# Fitting an antibody to a loop and its neighboring helices

How does an antibody cover greasy side chains while satisfying the polar groups between them? That is the problem at this site on a putative pre-16S rRNA nuclease from Aquificota. A loop presents a phenylalanine ring near hydroxyls and backbone groups, while nearby helices mix hydrocarbon with amides and charges.

The target sequence: MSRILGLDIGLKRIGVAVSDPFGVTATPLEFILNDEKVFEKINDLIKNYKISKIVIGLPLTLKGEEGEQARYTKEFVENLKNHIPQDIEIIFVDERFTSSLAEKTLLQTKKKNKKEKIDSLSAVFILQTYLDRLSFSNEATNYSY

The starting antibody variable domains: VH: QVQLVQSGAEVKKPGSSVKVSCKASGYTFTNYAMHWVRQAPGQGLEWIGYIDPKDGTTEYNQKFKDKATITADESTNTAYMELSSLRSEDTAVYYCARFLAPSYYWGQGTLVTVSS VL: DIQMTQSPSTLSASVGDRVTITCSASSSQITVHWYQQKPGKAPKLLIYTIFMLASGVPARFSGSGSGTEFTLTISSLQPDDFATYYCHQSFDIPPTFGQGTKVEVK

All structures and binding changes here come from computation, not experiment. Residues are numbered sequentially along each chain, without an antibody numbering scheme. Each round mutates the best design so far, called the reference, and is compared with it.

## The light chain along the helices and loop

Light-chain Y48 rests against target Q128 and D132, hydrogen-bonding to the latter. What happens to binding with Y48V? Predicted binding falls sharply, and the mutation is dropped. The variant yields no reliable bound structure, but a short valine with no hydroxyl probably cannot replace tyrosine's reach or its bond.

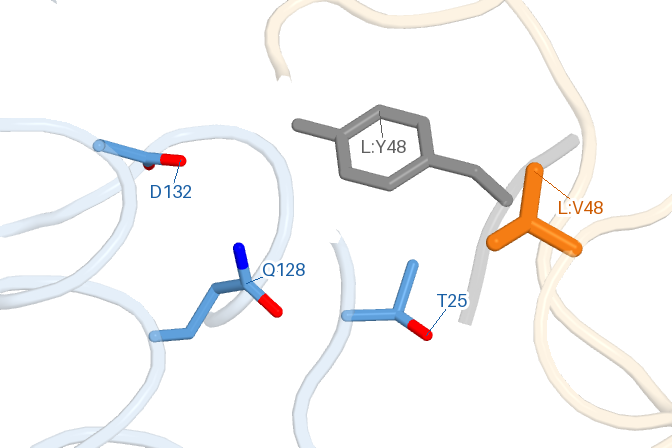
Light-chain Y48V, with the old side chain gray, the new one orange, and target T25, Q128 and D132 blue. These views use one predicted model apiece and draw its polar contacts as dashes; the description keeps to bonds found in a majority of the models.

Light-chain F51 covers target T105, T109, L121, V124 and F125. Is F51I likely to gain or lose affinity? Neither: predicted affinity holds about level, and the reference stays. Of those partners, isoleucine keeps only F125. Elsewhere, heavy-chain L100 picks up target V24, and light-chain S90 loses its bond to target T25. A smaller hydrophobic group seems sufficient on this patch.

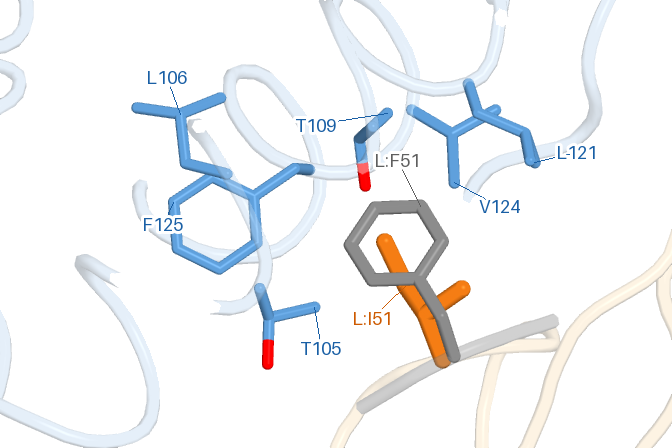
Light-chain F51I beside target T105, T109, L121, V124 and F125.

Heavy-chain F29 has no consistent target contact, while light-chain S90 hydrogen-bonds to target T25. Which way does affinity move with heavy-chain F29Y and light-chain S90A? Downward in the prediction, so neither is kept. The tyrosine also finds no steady partner, the alanine only grazes target D20, P21 and F22, and light-chain F51 leaves target V124. The missing serine hydroxyl is a plausible cause, though either mutation could contribute.

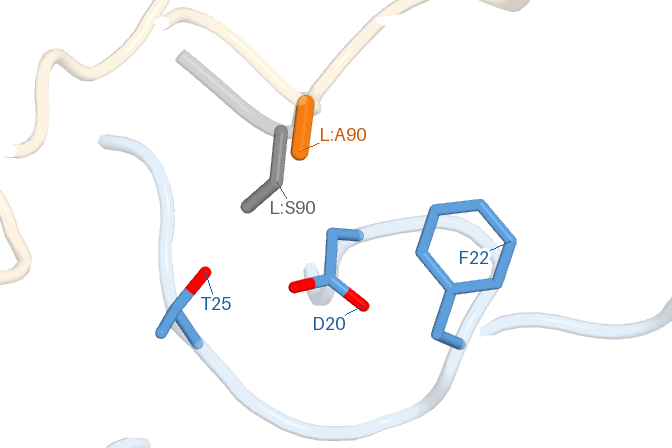
Light-chain S90A with target D20, F22 and T25.

Light-chain T49 sits against target A26 and Q128 and hydrogen-bonds to Q128. What does T49Y do to binding? Computed binding drops steeply, and threonine stays. No dependable pose emerges. The large ring probably does not fit where threonine bridges loop and helix.

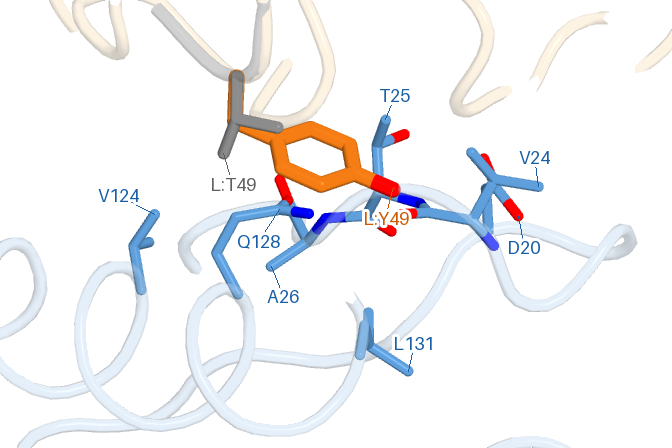
Light-chain T49Y laid onto the reference pose, near target T25, A26, V124 and Q128.

Does light-chain F51P, replacing the ring that covers target L121, V124 and F125, gain or lose affinity? It is predicted to lose a great deal and is discarded. With no trustworthy complex, the reason is uncertain. Since isoleucine is tolerated, proline may distort the binder's loop or offer too little hydrophobic reach.

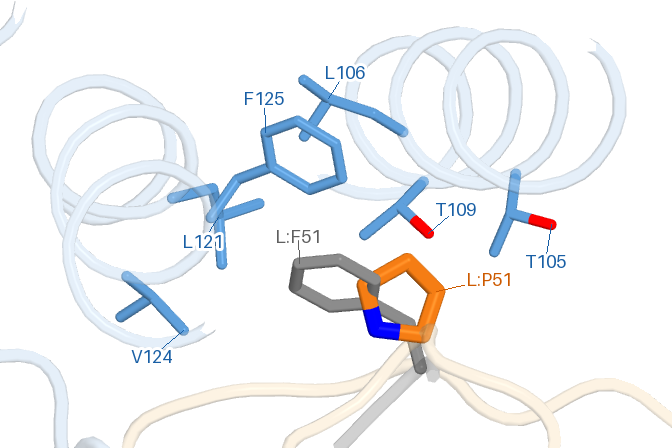
Light-chain F51P laid onto the reference pose, near target L121, V124 and F125.

## The first binding loops and their surroundings

Heavy-chain A33 has no steady partner, and light-chain I30 only brushes target T27 and P28. What happens with heavy-chain A33Y and light-chain I30V together? Predicted binding increases, and this design becomes the reference. The tyrosine lies against target M1 and F22, while the valine keeps the same faint contacts. Extra hydrophobic coverage may help, but neither mutation can be credited alone.

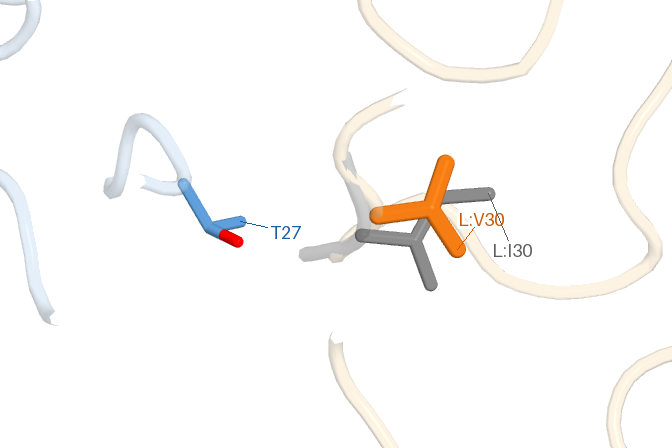
Light-chain I30V beside target T27.

Light-chain T31 touches target A26 and T27 and hydrogen-bonds to the A26 backbone; light-chain F51 now covers target T105, L121, V124 and F125. Is T31S/F51D likely to gain or lose affinity? A large loss is predicted, and the pair is dropped. No convincing pose results. Burying aspartate's charge against a greasy patch is the likelier problem, though this round does not separate the two.

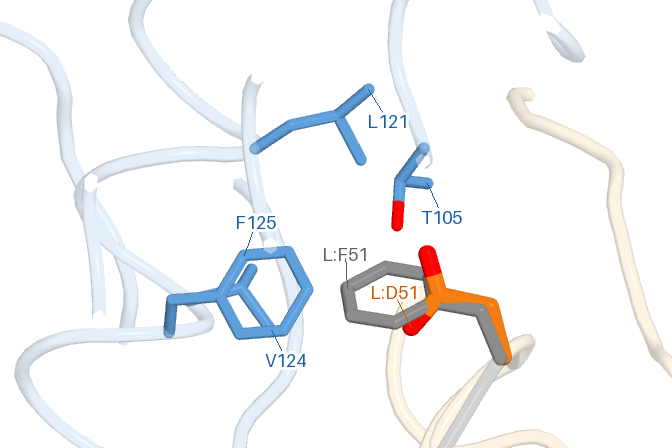
Light-chain F51D laid onto the reference pose, with target T105, L121, V124 and F125.

Heavy-chain Y27 just grazes target E139. Which direction does affinity take with Y27Q? Upward in the model, giving a new reference. A backbone hydrogen bond now links this position to target Y143. However, heavy-chain R98 loses its salt bridge to target E139, and heavy-chain L100 leaves target S135. This mixed exchange does not clearly explain the gain.

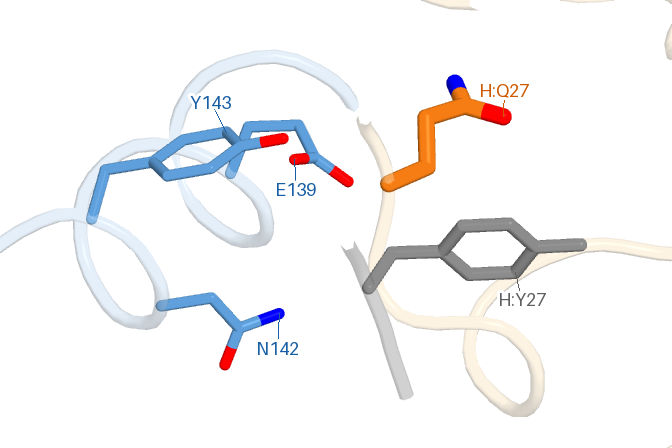
Heavy-chain Y27Q with target E139, N142 and Y143.

## Around the target loop from F22 to L29

Heavy-chain Y50 leans on target M1 and F22. How does binding respond to Y50R? It is predicted to decrease, so tyrosine stays. Arginine keeps only F22, while heavy-chain T28 loses its packing against target N142 and light-chain F51 leaves target F125. An aromatic ring probably suits the two nonpolar partners better than a flexible, charged side chain.

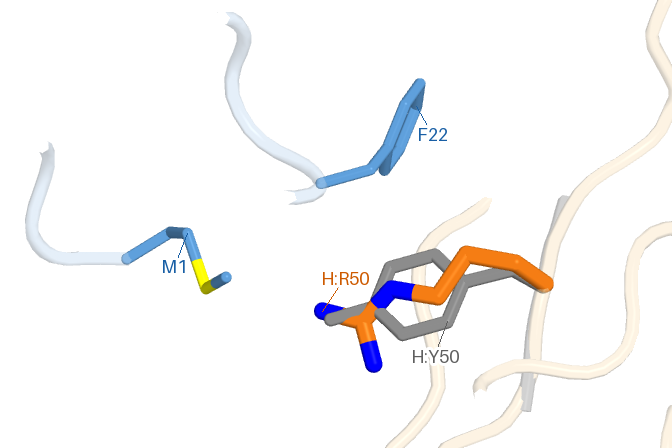
Heavy-chain Y50R with target M1 and F22.

Does affinity rise or fall when heavy-chain Y50R comes with light-chain T31S, which changes the threonine touching target A26 and T27? Neither: computed affinity roughly holds, and the reference is unchanged. Arginine again touches only target F22, and serine keeps the A26 backbone bond and the T27 contact. Light-chain H33 and S90 gain bonds to target T25 and D20 respectively, while heavy-chain T28 loses one to target N142. Serine appears to offset arginine's cost.

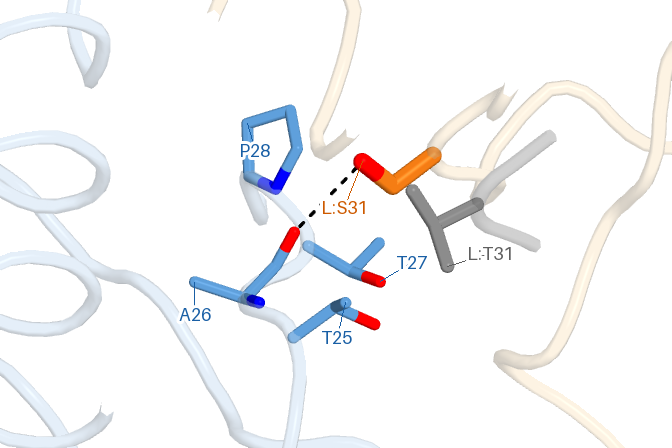
Light-chain T31S with target T25, A26, T27 and P28.

Where does affinity move with light-chain T31S alone, removing a methyl group beside target A26 and T27? Upward, by prediction, and this becomes the reference. Serine keeps the backbone bond and the T27 contact but no longer presses against A26. Light-chain H33 bonds to target T25, light-chain Y48 settles against target D132, and heavy-chain Y104 reaches target V24. The smaller residue may let the loop seat more closely. This also points to aspartate as the problem in T31S/F51D.

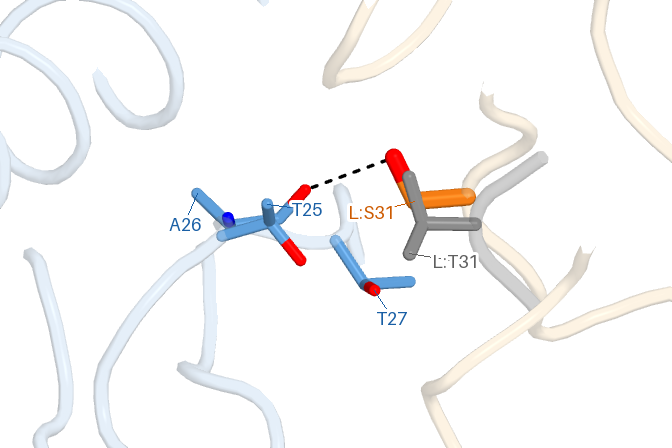
Light-chain T31S with target T25, A26 and T27.

Light-chain Q29 lies against target L29 and hydrogen-bonds to target Y49. What happens with Q29L? Modelled binding decreases sharply, and glutamine stays. Leucine finds no lasting contact, and the pose shifts. Some contacts appear elsewhere, but light-chain S31 and H33 lose their bonds to the target, and light-chain Y48 leaves target Q128. Glutamine's amide probably helps hold the antibody in register.

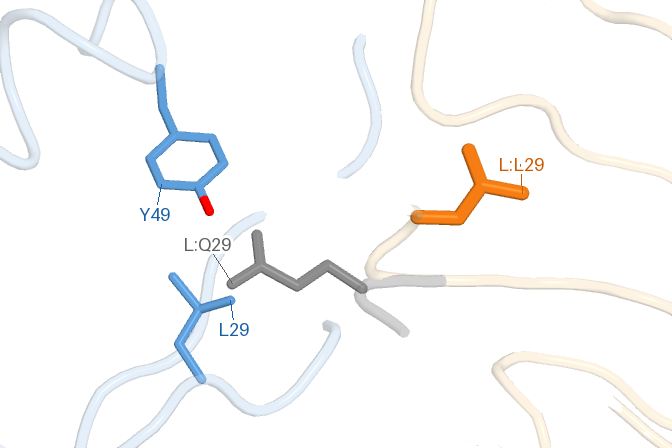
Light-chain Q29L with target L29 and Y49.

Light-chain S31 bonds to the target A26 backbone and touches target T27. Is S31M likely to gain or lose affinity? The predicted loss is large, so serine remains. Methionine touches both residues without making the bond. Light-chain H33 loses its bond to target T25, and light-chain Y48 and T49 lose packing against target D132 and Q128 respectively. This spot seems to suit a small side chain with a hydroxyl.

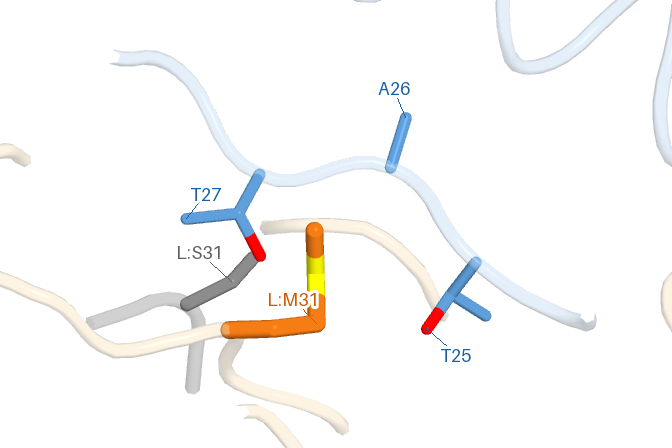
Light-chain S31M with target T25, A26 and T27.

Heavy-chain Y33 covers target M1 and F22. Which way does Y33G send affinity? Predicted affinity stays about where it is, and the reference keeps its tyrosine. Glycine makes no steady contact, but heavy-chain E59 now meets target M1, perhaps compensating. The ring appears dispensable, which cautions against crediting it for the earlier paired gain.

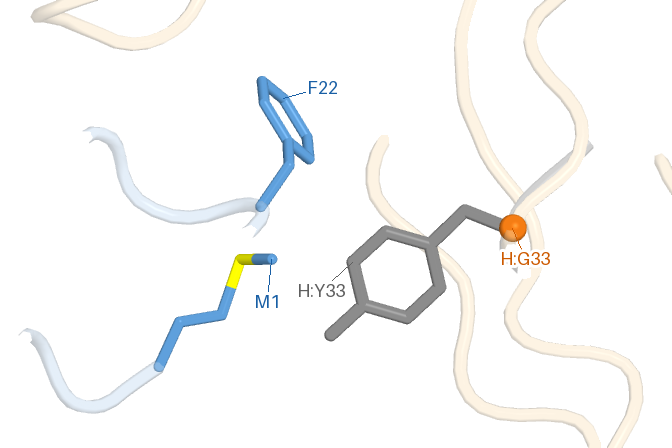
Heavy-chain Y33G with target M1 and F22.

Light-chain S90 hydrogen-bonds to target D20 and T25. Its neighbor F91 contacts target V18, T27 and Y49 and makes a backbone bond with target R3. What does S90Y/F91R do to binding? Predicted binding falls steeply, and the pair is dropped. Tyrosine touches target D20, F22 and T25 without serine's bonds, and arginine retains only target T27. Other contacts with target P21, V24 and T25 also disappear. Crowding and lost hydrophobic coverage could both contribute.

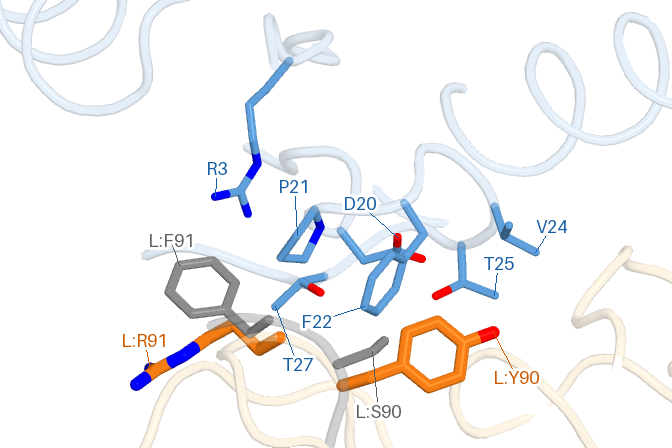
Light-chain S90Y/F91R with target R3, D20, F22, T25 and T27.

## What this target wants from a binder

The best design carries heavy-chain Y27Q/A33Y and light-chain I30V/T31S. It is predicted to bind far better than the start, with a confidently modelled interface.

Its sequence: VH: QVQLVQSGAEVKKPGSSVKVSCKASGQTFTNYYMHWVRQAPGQGLEWIGYIDPKDGTTEYNQKFKDKATITADESTNTAYMELSSLRSEDTAVYYCARFLAPSYYWGQGTLVTVSS VL: DIQMTQSPSTLSASVGDRVTITCSASSSQVSVHWYQQKPGKAPKLLIYTIFMLASGVPARFSGSGSGTEFTLTISSLQPDDFATYYCHQSFDIPPTFGQGTKVEVK

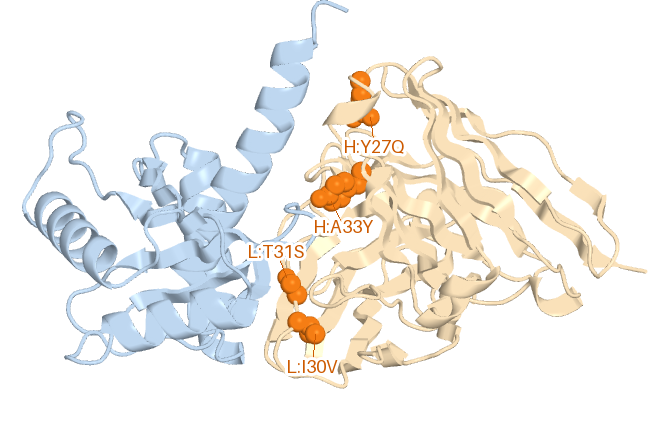
The final complex, with the target pale blue, the binder pale orange, and side chains that differ from the start as orange spheres.

Along the target's T25–T27 stretch, the predictions favor small hydroxyl-bearing residues: serine at light-chain 31, threonine at light-chain 49 and, judging only from paired mutations, serine at light-chain 90. They also favor longer hydrogen-bonding side chains on either side, with light-chain Q29 reaching target Y49 and light-chain Y48 reaching target D132.

Nonpolar patches are predicted to prefer matching partners: phenylalanine or isoleucine at light-chain 51 against target F125, tyrosine over arginine at heavy-chain 50 against target M1 and F22, and possibly phenylalanine at light-chain 91. Glutamine is favored over tyrosine at heavy-chain 27, while heavy-chain 33 tolerates losing its ring.

The predictions argue against added bulk along the target loop, charge on the greasy patches, proline at light-chain 51, and nonpolar replacements for the light chain's hydrogen-bonding side chains.